# Reshaping an antibody Fv against glycine cleavage system H protein

The target is glycine cleavage system H protein from Alphaproteobacteria.

Target sequence: MSIVRFNDNHQWVRLDGSEAVVGITDYAQTQLGEIVHVDLPQVGKRVEQAREVAAIESVKVANELLAPLSGEVTGVNTALNDDPAKINGDPMGKGWLFKLRLADAKEFDALLDEEAYKRFVNALGTTNL

Starting Fv, numbered sequentially along each chain: VH: EVQLQESGPGLVKPSETLSLTCTVSGDSLSKYVWNWIRQPPGRALEWMGYILDNGRTDYSLSLRSRITISRDTSKNQYSLRLSSVTAADTAMYYCALRLPVSQKKIYWGQGTTVTVSS VL: DIVLTQSPSSLSASVGDRVTITCRASESLEILTNNYLHWFQQKPGKAPKLLIYLASKLQSGVPSRFSGSGSGTDFTLTISSLQPEDFATYYCQQEYEKKFTFGQGTKLEIK

Backbone model:
């Protein structure tokens, strides 16, 4: 059974054992608009939590993506190179970005569960944009 | 290292079409945002428009009816056409390349002056 | 299109002074956690040079006396102690919808 958690940078992380799959949330893809480009990390790269790991670019803006967790990149979604709009259509499924082998399970435990993330997003709506 | 070089006529007659080319050398050119920006003498920088690697363009509202930006990836070239020019189009013209945000860089050409005069 | 209004349009200052320049956007430049407002320095006859990106992040190779702050529609560039090489024109620039719209500029002159 996989577990999904979130951070305040609007990324989701699905953890199954020590493998984490990372993407952006539906709220994030809605705010960014149509995704036209992604810059994915190299497989084998070691990353530290909160350091730059990827980039995503929409018709509106470009956004740095920080590593949600420390670890080693074990996979990237190469289908996004040809069709980055998969992120808009299925952000938590076919729109996944990259995979990490986790270095520190405590980092995952500190992420938001779904209910906490929903509250976080709702609070943004009241202070708005 | 990416290098940008603008080229084209320095003098254009009123009502004619201004045509400039930006030649790019260096790293891979895919996944970039290609801009044309101009600066009239003694005045502010003015963004004119962009073209993406996939051919999508967008233009400033004030120029939209007169501007075309195009690319030829086989020649590593980006072109600007501005029709029906007047003296108000006299300026230094820059091409500028914005890399993806993860690279935190924008490259500017040196600029080329275009004067619109009879 | 988004309009950027800089203030002041020009100012005179001495070496060692602290200077602030403001930029107001006609619409919010904030998406998610980022503000898509950048600051450039331009010297006569030269292409602009990026100083600050995403409102507050210092570009590599830019001295730490430069800083940026603000969010939404109101942004500030600060030079903490002017140096002789800082006398130039400064532009704010927004990147919303990839449009590189510039403010009208602020000319910083030696007093």
């Amino acid at each position: 059974m996989s577990i999904v958690r979130f951070n305040d940078n609007h990324q989701w992380v699905r953890l199954d054992g020590s493998e984490a799959v990372v993407g952006i949330t539906d709220y994030a893809q809605t705010q960014l608009g149509e995704i036209v480009h992604v810059d994915l990390p190299q497989v084998g790269k070691r990353v530290e939590q909160a350091r730059e790991v990827a980039a995503i670019e929409s018709v509106k803006v470009a956004n740095e993506l920080l590593a949600p967790l420390s670890g080693e990149v074990t996979g990237v979604n190469t289908a996004l190179n040809d069709d980055p709009a998969k992120i808009n259509g299925d952000p938590m499924g076919k729109g996944w970005l990259f995979k990490l082998r986790l270095a520190d399970a405590k980092e995952f435990d500190a992420l938001l569960d779904e209910e906490a993330y929903k509250r976080f997003v709702n609070a943004l709506g009241t202070t708005n944009l | 290292e990416v290098q940008l070089q603008e080229s084209g006529p320095g003098l254009v007659k009123p009502s004619e079409t201004l045509s400039l080319t930006c030649t790019v050398s260096g790293d891979s050119l895919s996944k970039y945002v290609w801009n044309w920006i101009r600066q009239p003498p003694g005045r502010a920088l003015e963004w004119m428009g962009y073209i993406l690697d996939n051919g999508r363009t967008d233009y400033s509202l004030s120029l939209r009816s007169r501007i075309t930006i195009s690319r030829d990836t086989s020649k590593n070239q980006y072109s600007l056409r501005l029709s029906s020019v007047t003296a108000a189009d006299t300026a230094m013209y820059y091409c500028a390349l914005r890399l993806p945000v993860s690279q935190k860089k924008i490259y500017w050409g040196q600029g080329t002056t275009v004067t619109v005069s009879s | 299109d988004i309009v950027l209004t800089q203030s002041p349009s020009s100012l005179s200052a001495s070496v060692g002074d602290r200077v602030t320049i403001t930029c107001r956007a006609s619409e919010s430049l904030e998406i998610l956690t980022n503000n898509y407002l950048h600051w450039f320095q331009q010297k006569p006859g030269k292409a602009p040079k990026l100083l600050i990106y995403l409102a507050s992040k210092l570009q590599s190779g830019v001295p730490s006396r430069f800083s940026g702050s603000g969010s939404g529609t109101d942004f500030t560039l600060t030079i903490s102690s002017l140096q002789p090489e800082d006398f130039a024109t400064y532009y704010c620039q927004q990147e919303y919808e990839k449009k590189f719209t510039f403010g009208q500029g602020t000319k910083l002159e030696i007093k």

Every structure and binding effect here is a prediction model's educated guess, not a measurement.

## Light CDR3 and the target loop around Lys60

Our calculations indicate that light Lys98→Tyr favors complex formation relative to the starting design. The lysine lies against target Glu57 and Val59, forming a salt bridge to Glu57 and a hydrogen bond to the Ser58 backbone. Tyrosine gives up the salt bridge, rests against target Lys60, Val61 and Ala62, and hydrogen-bonds to the backbone of Ser58, Val61 and Ala62.

A ring with a polar tip seems to suit this loop, which offers both nonpolar surface and exposed backbone. Although salt bridges to target Glu52 and Glu64 also disappear, this mutant becomes the incumbent, the design on which further swaps are made.

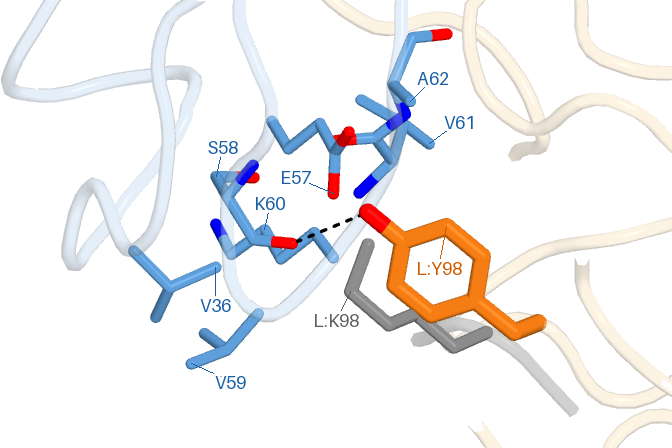
Light Lys98→Tyr beside target Glu57 through Ala62, with the old side chain in gray, the new one in orange and target residues in blue. The close-ups each come from a single predicted structure, whose polar contacts are dashed; the text goes by what most predictions agree on, which may be fewer bonds.

Placed in the incumbent, light Glu95→Gly seems highly unfavorable to predicted binding. The glutamate only grazes target Lys60, and glycine makes no lasting contact. Nearby, light Tyr98 loses its hold on target Val61, and new contacts elsewhere evidently fail to compensate. Glycine's flexibility may unsettle the loop that presents the tyrosine.

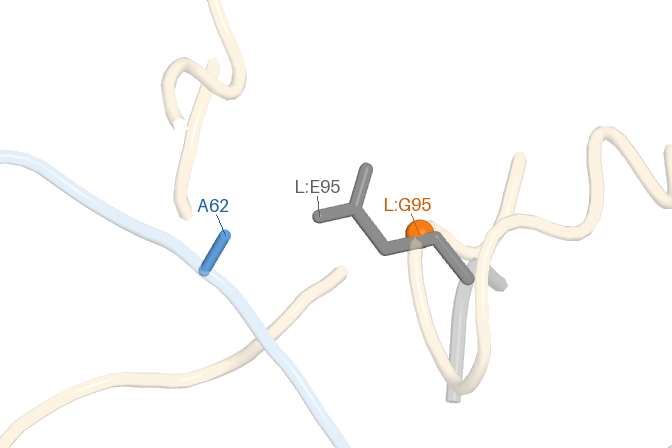
Light Glu95→Gly, shown with target Ala62.

## Both chains around target Glu57 and Ala62

The heavy Lys31→Tyr + heavy Val101→Arg mutant, built from the incumbent, is predicted to bind about equally well. Heavy position 31 goes from brushing target His37 to leaning on Glu57. At heavy position 101, arginine keeps valine's contact with target Ala55 but trades Glu57 for a salt bridge to Asp39. An added charge pair does not guarantee a net gain, and neither swap is kept.

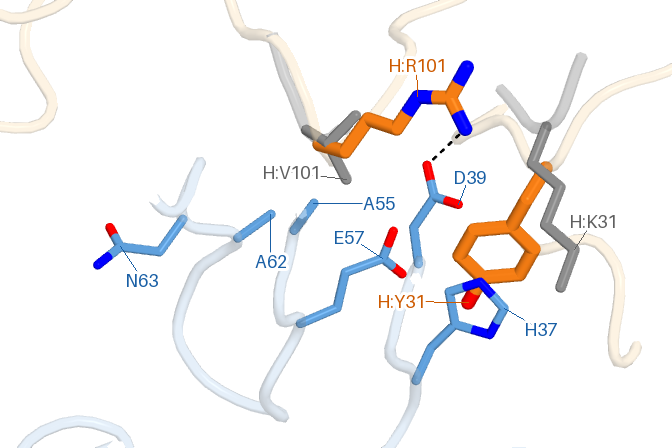
Heavy Lys31→Tyr + heavy Val101→Arg near target His37, Asp39, Ala55 and Glu57.

Evaluated in the model, heavy Gln103→Leu + light Tyr98→Phe hurts binding badly. Leucine still touches target Ala62 but lacks glutamine's hydrogen bond to its backbone. Phenylalanine loses tyrosine's backbone hydrogen bonds and shifts to target Glu57 and Val59. Both swaps remove polar groups facing the target's backbone, a plausible cause, though their shares cannot be separated.

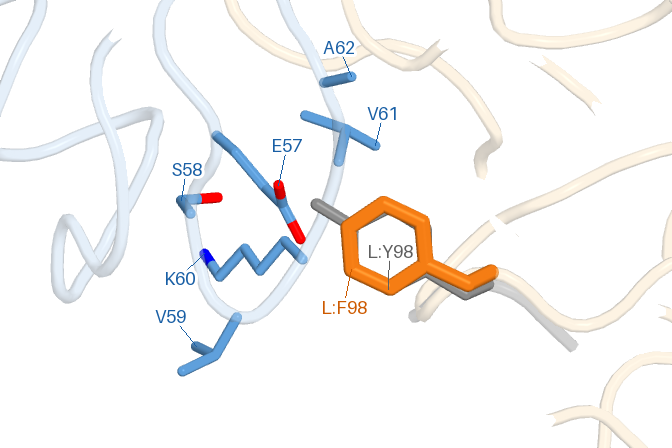
Light Tyr98→Phe alongside target Glu57 through Ala62.

The calculations indicate that heavy Lys31→Arg + light Glu95→Ser favors complex formation. Where lysine hardly reaches target His37, arginine lies against it and forms a salt bridge with Glu57, as its longer reach and broad charged tip allow. Heavy Pro100 moves its contact from target Glu57 to Ala62.

The serine, like glycine before it, has no stable target contact, which suggests that glycine's problem is not simply the missing glutamate. Arginine offers the more visible explanation for the gain, but neither swap is tested alone. Both join the incumbent.

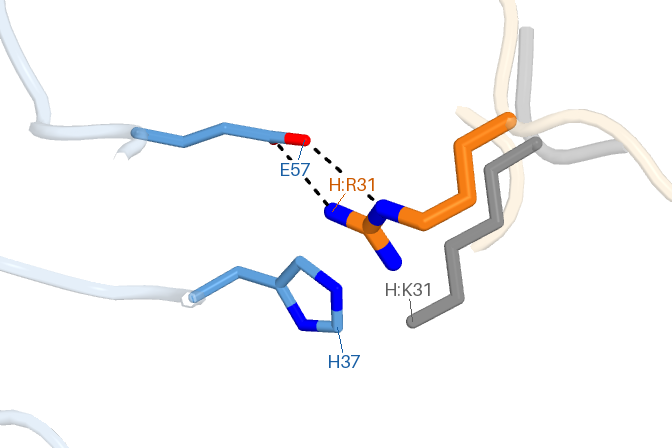
Heavy Lys31→Arg with target His37 and Glu57.

## Light CDR1 and CDR3 around target Val61

In this new incumbent, light Thr33→Asn + light Tyr98→Leu appears very unfavorable to modelled binding. The threonine only skims target Asp8, Asn9 and His10, while the tyrosine grips the loop from target Ser58 to Ala62. The mutant cannot be placed reliably on the target, so its contacts are unknown. Losing tyrosine's ring and hydroxyl is a reasonable suspect, but asparagine may contribute.

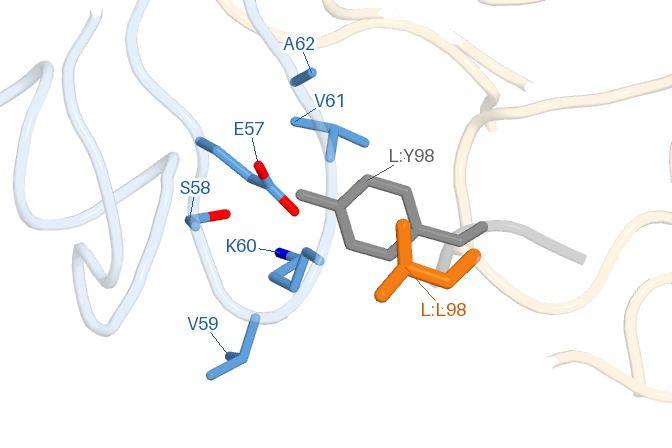
Light Tyr98→Leu, shown with target Glu57 through Ala62.

The light Tyr36→Gln mutant is predicted to be a much weaker binder than the incumbent. Both side chains touch target Val61, so the contacts alone do not explain the drop. Perhaps a broad, rigid ring covers the valine or supports neighboring binder loops better than a flexible amide can.

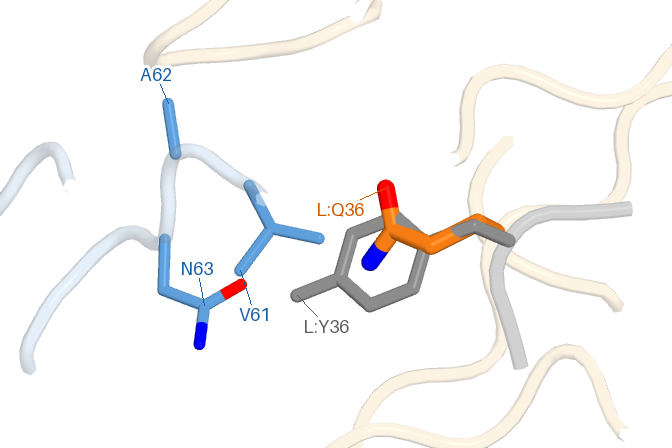
Light Tyr36→Gln beside target Val61, Ala62 and Asn63.

When binding is computed for light Glu97→Tyr, the swap neither clearly helps nor hurts. The backbone hydrogen bond to target Lys60 survives, and the ring adds contact with Val59 and Lys60, while light Tyr96 shifts from target Lys60 to Val61. Light position 97 may work mainly through its backbone, which either residue supplies. The incumbent keeps its glutamate.

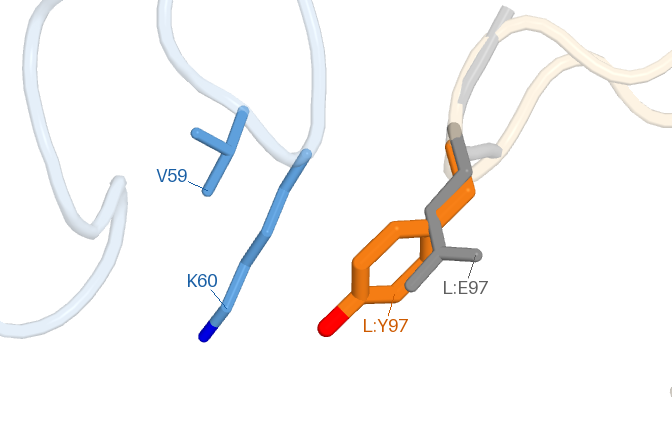
Light Glu97→Tyr with target Val59 and Lys60.

Our calculations indicate that light Tyr36→Gln + light Tyr98→Trp strongly disfavors complex formation. Glutamine again touches target Val61. Tryptophan sits against target Glu57, Val61 and Ala62 without tyrosine's backbone hydrogen bonds, and heavy Pro100 loses contact with Ala62. Because the glutamine swap is very costly by itself, this mutant says little about tryptophan beyond its failure to rescue the design.

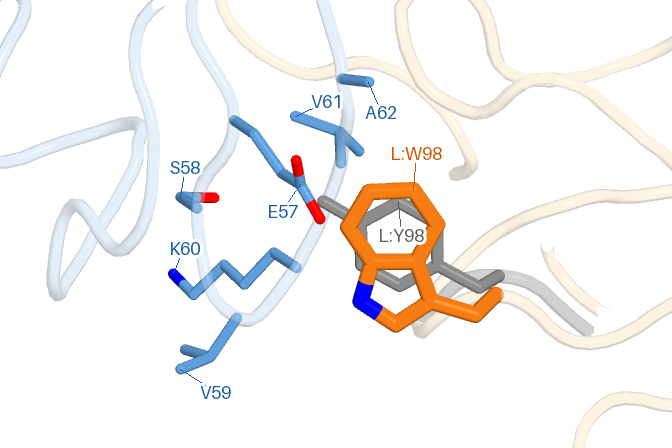
Light Tyr98→Trp next to target Glu57 through Ala62.

## Light Tyr96 and the heavy-chain loops

It seems that heavy Arg31→Lys + light Tyr96→Phe, placed in the incumbent, is unfavorable to predicted binding. Lysine stays against target His37 but loses the salt bridge to Glu57, while the light-chain ring, stripped of its hydroxyl, moves from target Lys60 to Val61. This fits a useful role for the arginine, though either swap could be responsible.

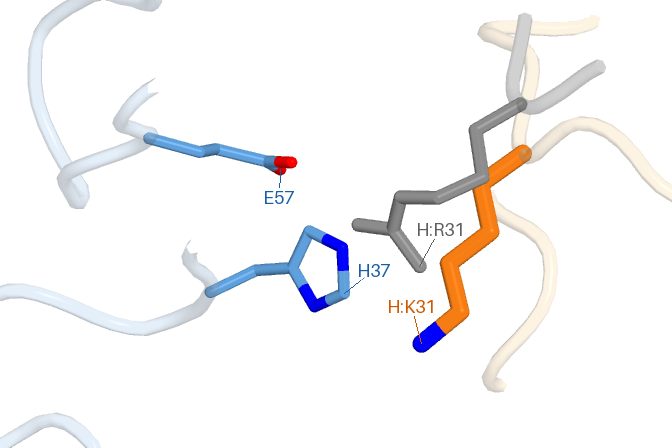
Heavy Arg31→Lys with target His37 and Glu57.

Built from the same incumbent, light Tyr96→Asp + light Tyr98→Glu is expected to be a far weaker binder. The tyrosines together cover target Ser58 through Ala62, and the model finds no trustworthy arrangement for their replacements. Acids might look like natural partners for target Lys60, but they remove aromatic surface and could be repelled by nearby target Glu57.

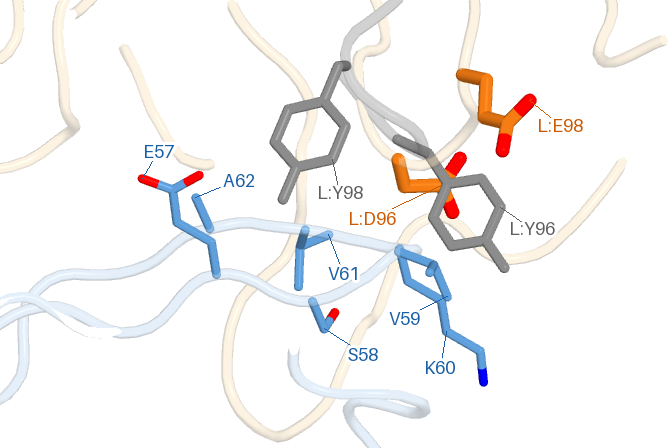
Light Tyr96→Asp + light Tyr98→Glu, overlaid on the incumbent's pose beside target Glu57 through Ala62.

Evaluated computationally, heavy Val101→Leu + heavy Ser102→Ala hurts binding severely. The valine nestles against target Ala55 and Glu57 and shares a backbone hydrogen bond with Glu64, which the serine only brushes. The mutant's placement is too uncertain to read contacts from. Valine favors extended backbones and may help pairing with this target strand, but the loss of serine could matter too.

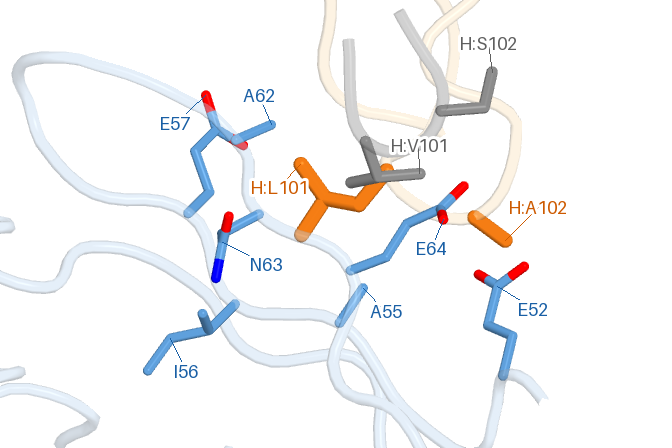
Heavy Val101→Leu + heavy Ser102→Ala near target Ala55, Glu57 and Glu64.

By our calculations, heavy Gln103→Met + light Asn34→Ile + light Tyr96→Arg greatly disfavors complex formation. In the incumbent, the glutamine hydrogen-bonds to the target Ala62 backbone, the asparagine hydrogen-bonds to target Asn63, and the tyrosine rests on target Lys60. No dependable complex emerges for the mutant. Removing the amides and putting a positive charge beside a lysine are both plausible costs.

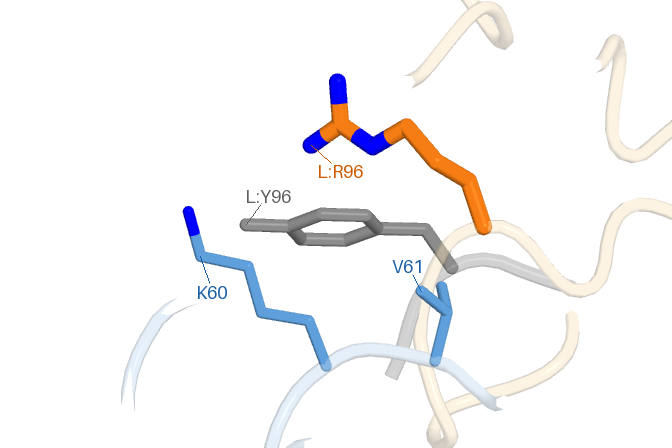
Light Tyr96→Arg, shown with target Lys60 and Val61.

Added to the incumbent, heavy Leu52→Tyr + heavy Pro100→Ile + light Ile31→Val looks favorable to predicted binding. Heavy position 52, previously without a persistent contact, now hydrogen-bonds to target Glu57. At heavy position 100, isoleucine leans on that same glutamate, whereas proline touches target Ala62. The smaller light Val31 keeps contact with target Val61 and adds target Leu32.

Heavy Val101 lets go of target Glu57, and light Tyr98 sits less closely against target Ser58. A better-matched setting for Glu57 may outweigh those losses, though no swap can take individual credit. All three are carried forward.

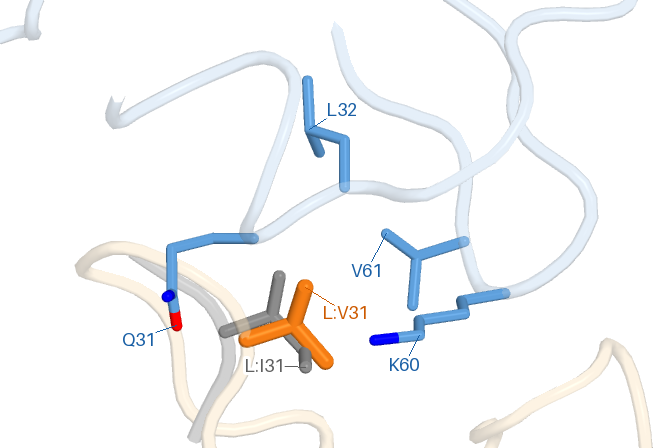
Light Ile31→Val among target Gln31, Leu32, Lys60 and Val61.

## The whole interface

That mutant is the best design overall, with a confidently modelled interface and far better predicted binding than the start. It carries heavy Lys31→Arg + Leu52→Tyr + Pro100→Ile and light Ile31→Val + Glu95→Ser + Lys98→Tyr.

Final sequence: VH: EVQLQESGPGLVKPSETLSLTCTVSGDSLSRYVWNWIRQPPGRALEWMGYIYDNGRTDYSLSLRSRITISRDTSKNQYSLRLSSVTAADTAMYYCALRLIVSQKKIYWGQGTTVTVSS VL: DIVLTQSPSSLSASVGDRVTITCRASESLEVLTNNYLHWFQQKPGKAPKLLIYLASKLQSGVPSRFSGSGSGTDFTLTISSLQPEDFATYYCQQSYEYKFTFGQGTKLEIK

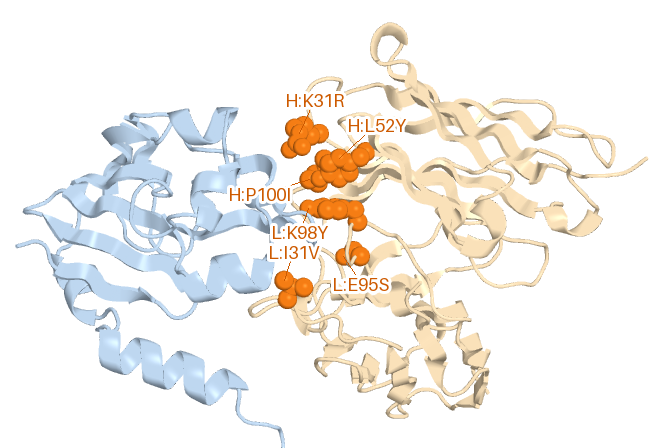
The final complex, with the target in pale blue, the binder in pale orange and side chains that differ from the start as orange spheres.

At target Ser58 through Ala62, the predictions favor aromatic cover combined with hydrogen bonds to the backbone. The clearest cases are light Tyr98 and light Tyr36, each supported by a single swap. Light Tyr96 adds packing, while heavy Gln103 and the backbone of light position 97 supply further hydrogen bonds. Nonpolar light Val31 and Leu32 extend the interface onto the target helix spanning Tyr27 to Leu32, though light Leu32 is never varied.

Around target Glu57, the predictions favor a long positive side chain at heavy 31, a hydrogen-bond donor at heavy 52 and branched nonpolar residues at heavy 100 and 101. These preferences are less certain because they come from combined swaps.

The predictions argue against glycine at light 95, glutamine at light 36, paired acids at light 96 and 98, and leucine plus alanine at heavy 101 and 102. More broadly, they favor keeping the polar groups that meet the target's backbone over replacing them with purely nonpolar side chains.